# Reading a minibinder's interface with acyl carrier protein

The target, an acyl carrier protein from Streptomyces: MNDERTAPTGPTAEAEVLAQVLEMIGAVLGEPVEDFHDGEVGRETLLHEDLDMVSIDFADLGGRLATAYGERVNMAEYFAELDLSQLMYLTVGDLVDHVVSCLQGDAAGTAGHRT

The starting design, a 94-residue minibinder: SSGYSYEKNAIREKDGTVSLYVDFFKDGKKVAPHLSFYGLTDKMLEELLKTMEYYISRADIIEEKLKNLPNSNQLVALVFIVAAAMKLFKLLNQ

A model of the two together, with the target as the first chain:
Amino acid sequence: MNDERTAPTGPTAEAEVLAQVLEMIGAVLGEPVEDFHDGEVGRETLLHEDLDMVSIDFADLGGRLATAYGERVNMAEYFAELDLSQLMYLTVGDLVDHVVSCLQGDAAGTAGHRT
Amino acid sequence: SSGYSYEKNAIREKDGTVSLYVDFFKDGKKVAPHLSFYGLTDKMLEELLKTMEYYISRADIIEEKLKNLPNSNQLVALVFIVAAAMKLFKLLNQ
């Protein structure tokens, strides 16, 4: 029991990822997210409509996510799978859920021994 | 010449719409997943291609803004992806 291979899952992992994603968004926008929407930035917040993120900001965020979580979190691959509505109405929560899924997917071995 | 380019393949479907497939490259190496756009009108196709040409011509400026981040080639491609999506979304709101 000498390493931290037991990654947090469920609400704890989500909460940690949410906090990190919000901090990265603040870095992208140049100010803490607490300065937006009376501090009401959370899972429901729209990245484009509510935070005014444009293409360069999404790329900046993608690079920060790759730094924090490694190549398993790839925003170019993620965005290529989305239709226009999903992309333009992407929320903080959608992003957090994707990140958590990527982290758990690499560690998910409960029944994946087929190929 | 920034070393960024894209390749496109436009296919006319039976219903008269166009499907557009795009790959992005830096110095001949693919830097992002294959993109697919379906159900395009001729006008939407024209505007998407103009948008991609616009951002490709400015790829060195975009890369300069992203140079301190890892995988900057892929991030530049992400700028192209999102800009194309935003343009298309604006066209759908007309």

The site is mostly helical. The binder's second helix lies across target residues including Ser55, Ile56, Ala59 and Phe79, and reaches a hydrophobic patch at Leu84, Leu87, Met88 and Tyr89. Its first helix, loops and third strand add contacts alongside.

Every structure and binding outcome here is computed rather than measured. Each step ranks one substitution against the parent, the best design so far.

## 1. Glutamine 74 to tyrosine

In the binder's second helix, Gln74 hydrogen-bonds to target Asn74 and rests against Ala76. Would you expect tyrosine to help the binder engage the target?

No, it is predicted to hinder engagement. The variant cannot be placed reliably on the target, so the cause is uncertain, though the ring may be too bulky. Glutamine stays.

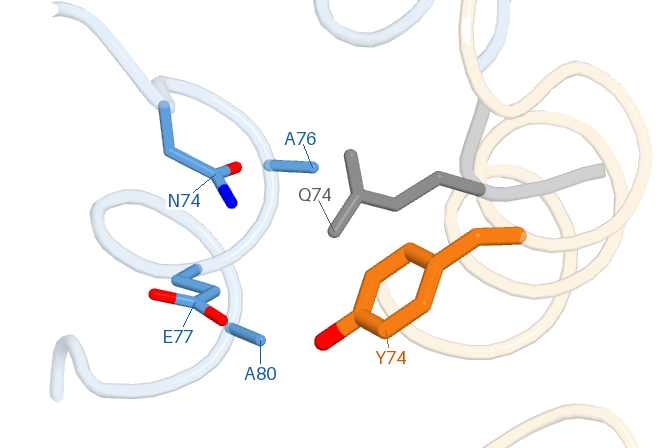
Glutamine 74 to tyrosine, with the old side chain gray, the new one orange, and target Asn74, Ala76, Glu77 and Ala80 blue. Only one of the repeated predictions is pictured each time, with dashes for its possible hydrogen bonds; some don't hold up in repeat predictions, and the text doesn't count them.

## 2. Alanine 85 to aspartate

Farther along that helix, binder Ala85 touches target Leu87. Aspartate here: good idea or bad idea?

Good idea: predicted affinity rises sharply, and this becomes the parent. Asp85 reaches target Leu84 as well as Leu87, and binder Leu78 and Ile81 pick up target Ala80. Some contacts disappear, including binder Gln74's hydrogen bond. The gain may reflect a better-seated helix more than the charge itself.

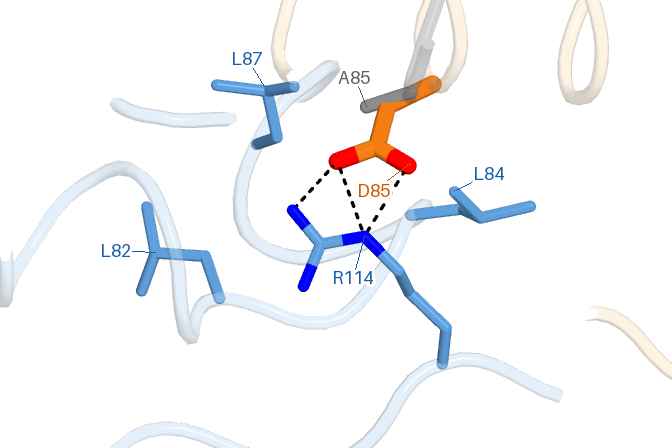
Alanine 85 to aspartate, with target Leu82, Leu84, Leu87 and Arg114.

## 3. Methionine 86 to phenylalanine

Next door, binder Met86 nestles among target His48, Val54, Phe58 and Met88. Could phenylalanine give a tighter hold?

No, the modelled hold is looser, and methionine stays. The ring keeps those partners and adds target Leu87, so extra contact is no guarantee. A flexible chain perhaps fits this pocket better.

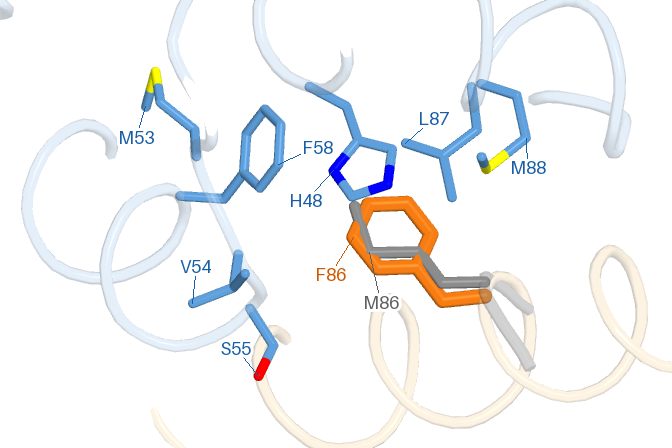
Methionine 86 to phenylalanine, with target His48, Val54, Phe58, Leu87 and Met88.

## 4. Phenylalanine 89 to isoleucine

Near the second helix's end, binder Phe89 lies against target Leu84, Met88 and Tyr89. Would you expect isoleucine to loosen the hold?

Yes, the predicted hold loosens greatly. Ile89 misses target Tyr89, and binder Met86 loses target Met88. The ring, which is kept, probably supplies the reach to cover this patch.

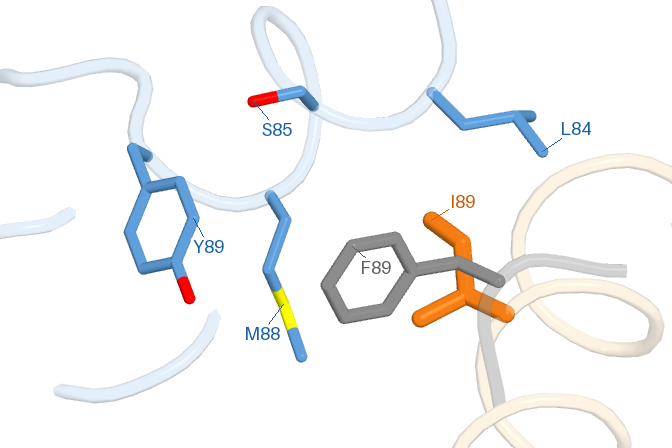
Phenylalanine 89 to isoleucine, with target Leu84, Met88 and Tyr89.

## 5. Valine 82 to threonine

Midway along that helix, binder Val82 contacts target Ser55 and Leu87. Does threonine make the binder stickier?

No, it is computed to be far less sticky, so valine stays. Thr82 keeps both partners, although binder Met86 loses target His48. With shapes so alike, the likely cost is burying a hydroxyl where a methyl sat.

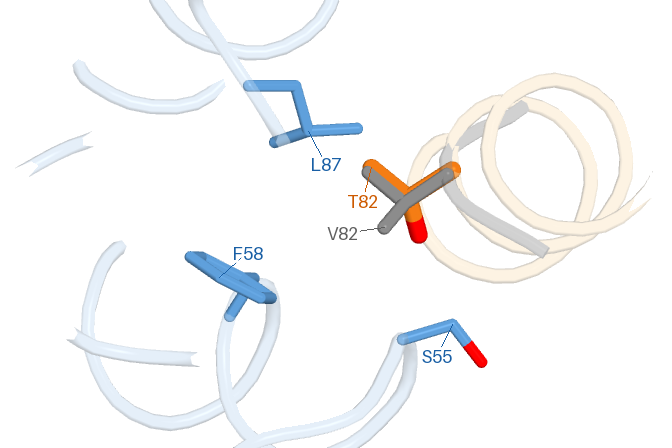
Valine 82 to threonine, with target Ser55, Phe58 and Leu87.

## 6. Valine 79 to lysine

A turn earlier, binder Val79 sits against target Ser55 and Ile56. With lysine there, how does the binder compare with the parent?

It is predicted to bind far worse, and the parent stands. No dependable bound arrangement emerges, but a long, charged side chain plausibly lacks room here.

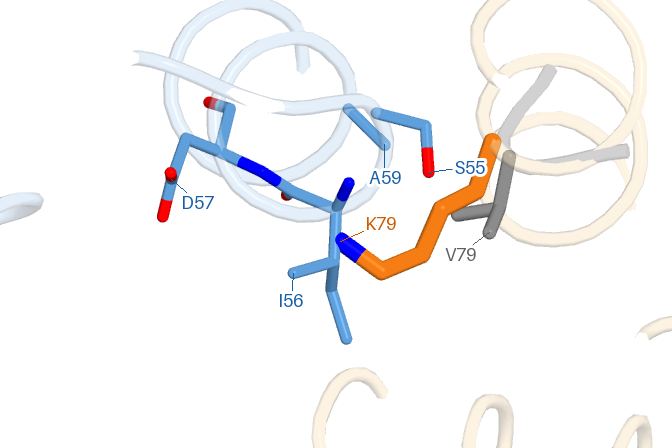
Valine 79 to lysine, laid onto the parent's pose, with target Ser55, Ile56, Asp57 and Ala59.

## 7. Lysine 65 to methionine

In the binder's first helix, Lys65 leans on target Ile56. Would you expect methionine to help engagement?

No, it is predicted to hinder engagement badly, so lysine stays. Met65 still touches Ile56, and binder Leu66 joins it, so the contacts do not explain the drop. Losing a positive charge near an acidic target may matter.

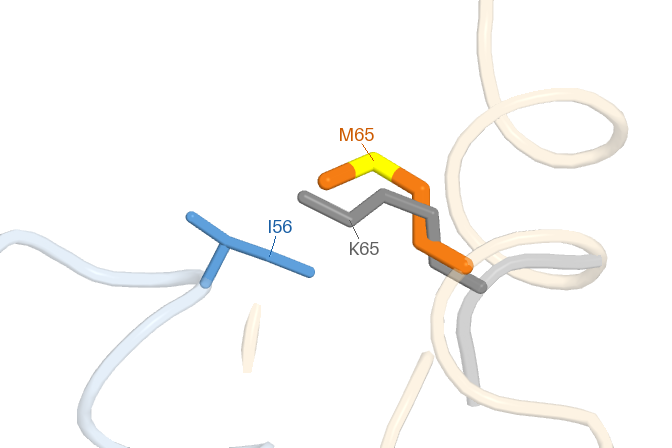
Lysine 65 to methionine, with target Ile56.

## 8. Leucine 75 to tyrosine

Early in the second helix, binder Leu75 covers target Ala59 and Gly63. Is tyrosine a good idea or a bad one?

Neither, really: predicted binding holds steady, and the parent stands. Tyr75 adds target Gly62, Met75 and Ala76, while binder Pro70 loses target Ala66 and Thr67. The gains and losses may cancel.

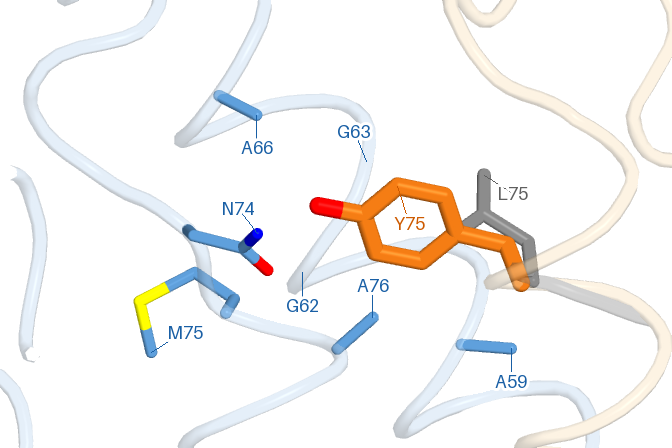
Leucine 75 to tyrosine, with target Ala59, Gly62, Gly63, Met75 and Ala76.

## 9. Lysine 65 to tyrosine

Return to binder Lys65, resting on target Ile56. Could tyrosine give a tighter hold?

No, the computed hold is looser, and lysine remains. Tyr65 keeps Ile56 and both touches and hydrogen-bonds to target Asp60. Like methionine, however, it removes the positive charge, which the new bond may only partly make up for.

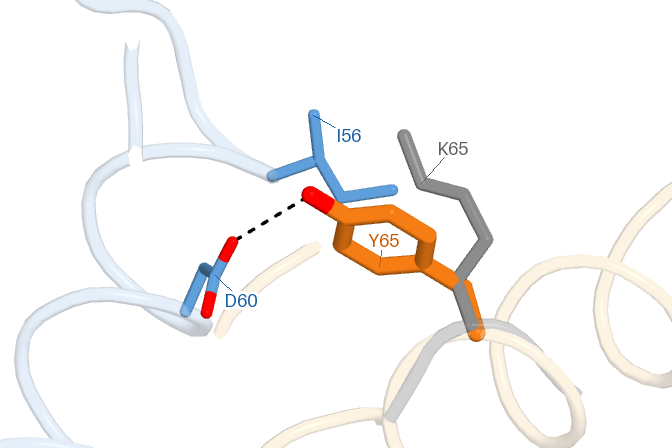
Lysine 65 to tyrosine, with target Ile56 and Asp60.

## 10. Valine 79 to leucine

Binder Val79, recall, meets target Ser55 and Ile56. Would you expect leucine to loosen the hold?

Yes, the predicted hold is much looser, with no trustworthy placement on the target. Since leucine and lysine both fare badly, this spot probably needs compactness, and hydrophobicity alone is not enough. Valine stays.

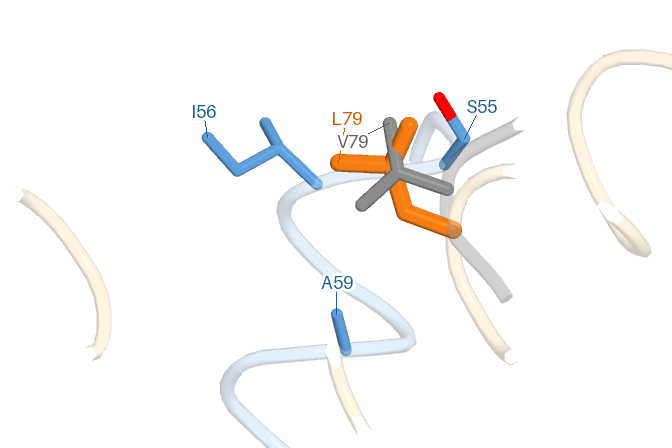
Valine 79 to leucine, with target Ser55, Ile56 and Ala59.

## 11. Proline 33 to glutamate

In a binder loop, Pro33 just grazes target Ala80 and Glu81. Does glutamate make the binder stickier?

No, it is modelled as about equally sticky, so the parent stands. Glu33 makes no lasting contact with the target, suggesting that proline's light touch contributes little.

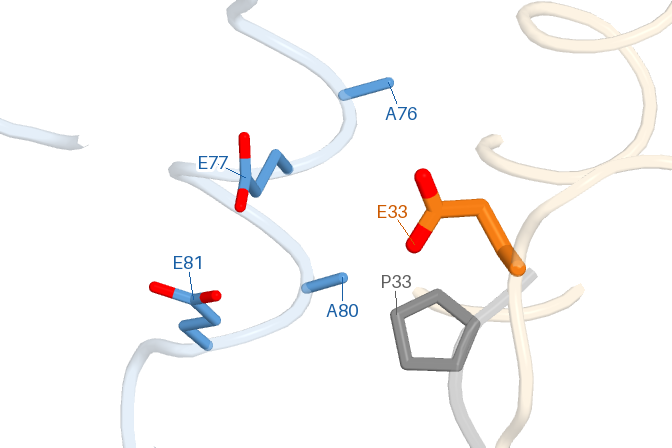
Proline 33 to glutamate, with target Glu77, Ala80 and Glu81.

## 12. Leucine 75 to glycine

Binder Leu75 still lies over target Ala59 and Gly63. Following a substitution to glycine, how does binding compare with the parent's?

It is predicted to be far worse, and leucine stays. The bound geometry is uncertain, but glycine probably leaves this flat surface uncovered and may destabilize the binder's helix.

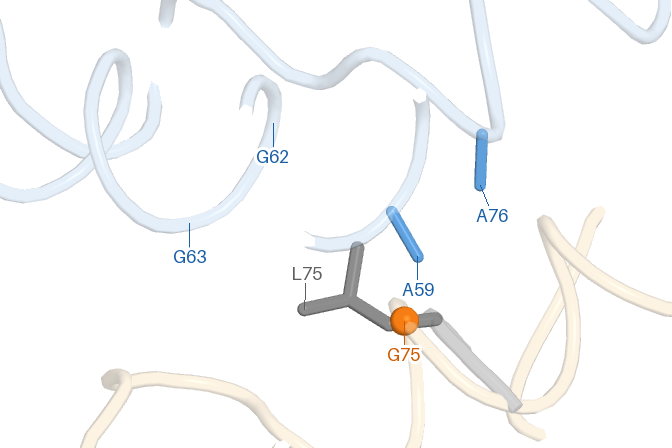
Leucine 75 to glycine, with target Ala59, Gly62, Gly63 and Ala76.

## 13. Leucine 78 to phenylalanine

On the second helix, binder Leu78 fits among target Ala59, Ala76, Phe79 and Ala80. Would you expect phenylalanine to help engagement?

No, computed engagement suffers greatly, and leucine is kept. The model settles on no reliable complex; a wider, rigid ring may overfill the space.

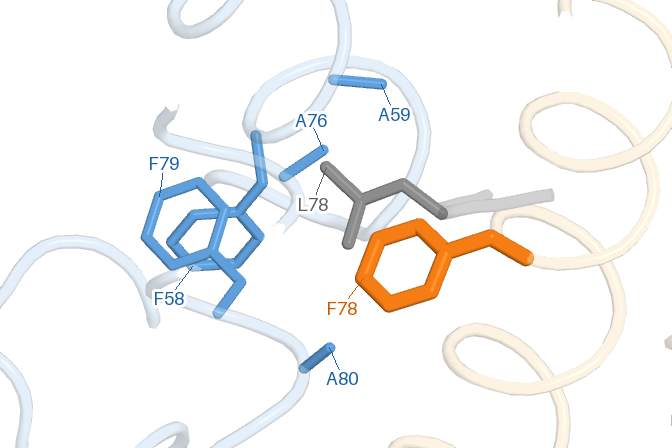
Leucine 78 to phenylalanine, with target Ala59, Ala76, Phe79 and Ala80.

## 14. Aspartate 85 to glutamate

Binder Asp85 rests against target Leu84 and Leu87. Glutamate, one methylene longer: good idea or bad idea?

Bad idea: predicted binding drops steeply, and the parent stands. Glu85 keeps both leucines, but binder Leu78 loses target Ala80. The helix may sit differently, though that hardly explains so large a fall.

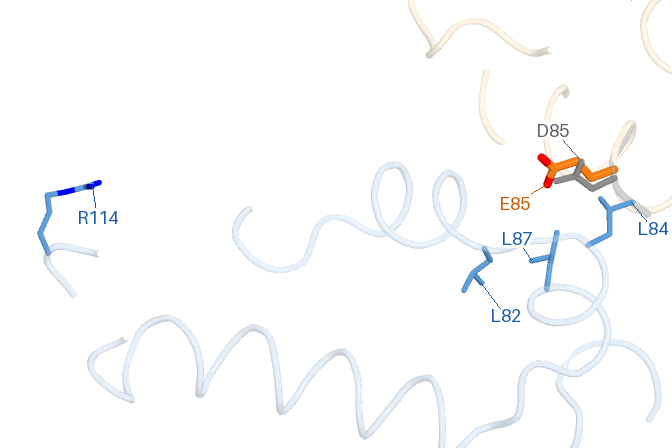
Aspartate 85 to glutamate, with target Leu82, Leu84, Leu87 and Arg114.

## 15. Aspartate 85 to lysine

Stay with binder Asp85 and its target neighbours, Leu84 and Leu87. Could lysine give a tighter hold?

Yes, the predicted hold is tighter, and this becomes the parent. Lys85 keeps both leucines and hydrogen-bonds to the target backbone at Ala80 and Leu82. Its hydrocarbon stem likely suits the leucines, while its amine can donate bonds to carbonyls, as neither carboxylate can.

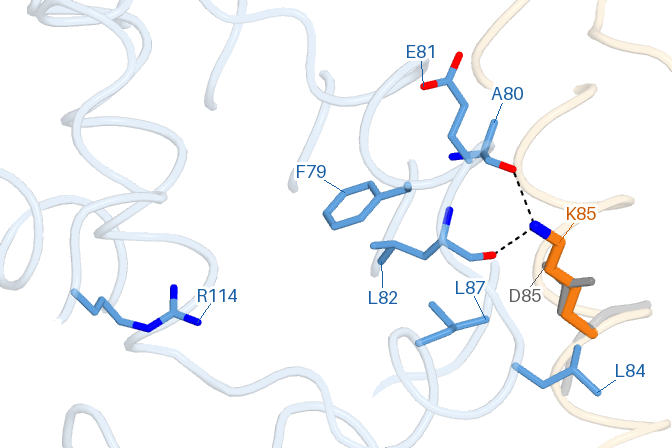
Aspartate 85 to lysine, with target Ala80, Leu82, Leu84 and Leu87.

## 16. Proline 70 to isoleucine

In the loop between the binder's helices, Pro70 touches target Ala66 and Thr67. Would you expect isoleucine to loosen the hold?

No, the modelled hold is essentially unchanged, and proline stays. Ile70 meets the same partners, so either nonpolar side chain seems adequate.

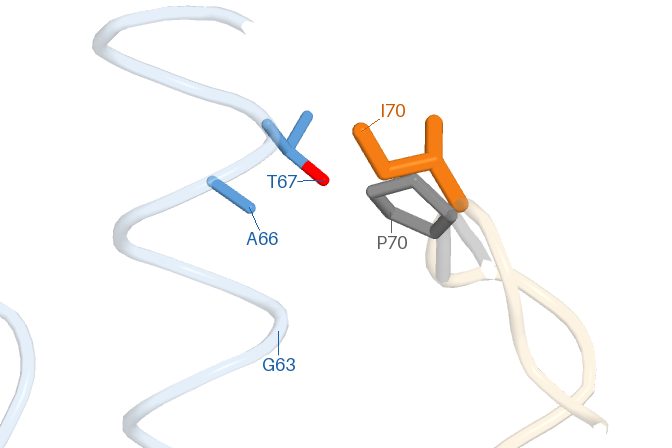
Proline 70 to isoleucine, with target Gly63, Ala66 and Thr67.

## 17. Leucine 35 to glutamine

On the parent's third strand, Leu35 has no consistent contact with the target. Does glutamine make the binder stickier?

Yes, it is predicted to be stickier, and the substitution carries forward. Gln35 hydrogen-bonds to the backbone of target Ala80, and binder Pro33 settles against target Glu81. The amide probably helps by supplying a donor that leucine lacks.

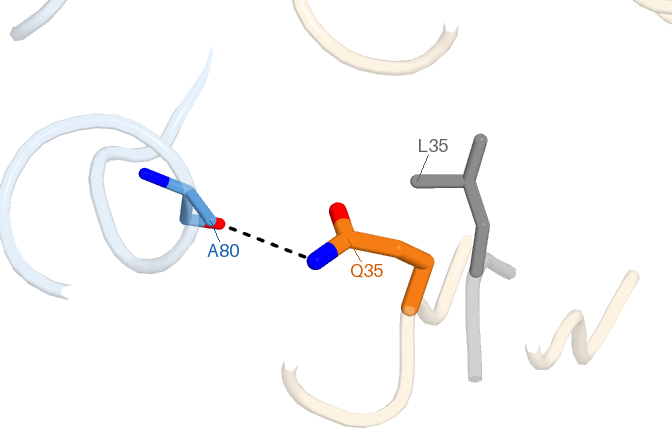
Leucine 35 to glutamine, with target Ala80.

## 18. Glutamine 74 to glutamate

Binder Gln74 now only brushes target Asn74 and Ala76. With glutamate there, how does the binder compare with the parent?

It is predicted to bind comparably, so glutamine stays. Glu74 keeps just a faint contact with Ala76. This edge position apparently tolerates a charge when size is preserved.

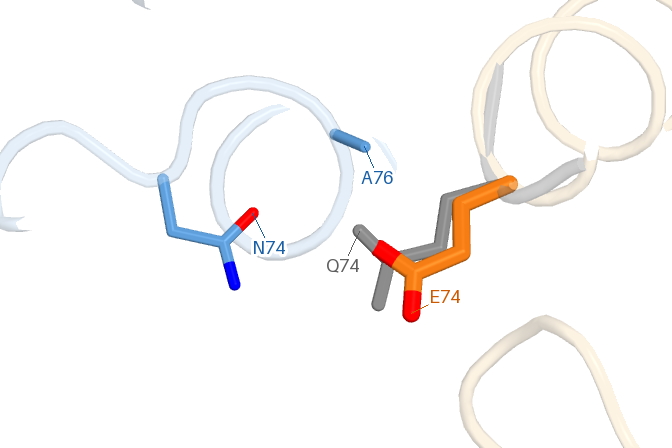
Glutamine 74 to glutamate, with target Asn74 and Ala76.

## What does this target want from a binder?

The best design in the series carries glutamine in place of Leu35 and lysine in place of Ala85. It ranks far above the start in predicted binding, and its interface is modelled with confidence.

Its sequence: SSGYSYEKNAIREKDGTVSLYVDFFKDGKKVAPHQSFYGLTDKMLEELLKTMEYYISRADIIEEKLKNLPNSNQLVALVFIVAAKMKLFKLLNQ

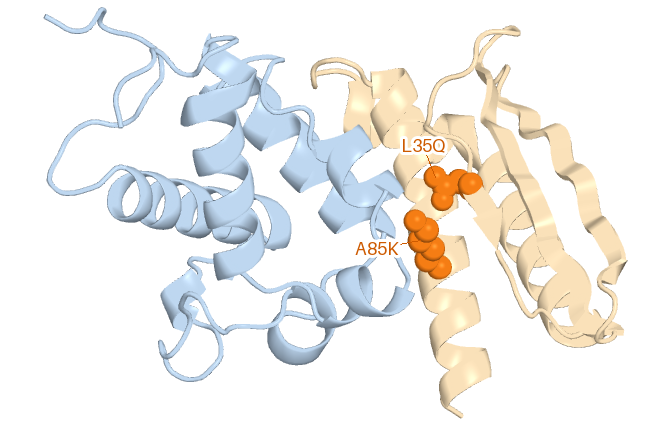
The final complex, with the target pale blue, the binder pale orange, and side chains that differ from the start as orange spheres.

The predictions favor a closely fitted nonpolar face on the binder's second helix. That means compact valines at 79 and 82 beside target Ser55, leucine at 78 against target Phe79, flexible methionine at 86 by target Phe58, and an aromatic ring at 89 reaching target Tyr89. Binder position 75 needs a substantial side chain, with leucine or tyrosine serving.

Around that face, they favor hydrogen-bond donors, binder Lys85 and Gln35, directed at the target backbone around Ala80. They also prefer lysine at binder position 65, possibly for its charge, since it makes no steady contact in the final complex. Binder positions 33 and 70 tolerate the substitutions tried, and 74 accepts glutamate but fares worse with tyrosine.

In the binder, the predictions argue against extra bulk at 78 or 79, a rigid ring at 86, a hydroxyl at 82, trimming 75 or 89, and glutamate at 85. Even conservative substitutions can carry a large predicted cost here, and additional contacts do not ensure a better fit.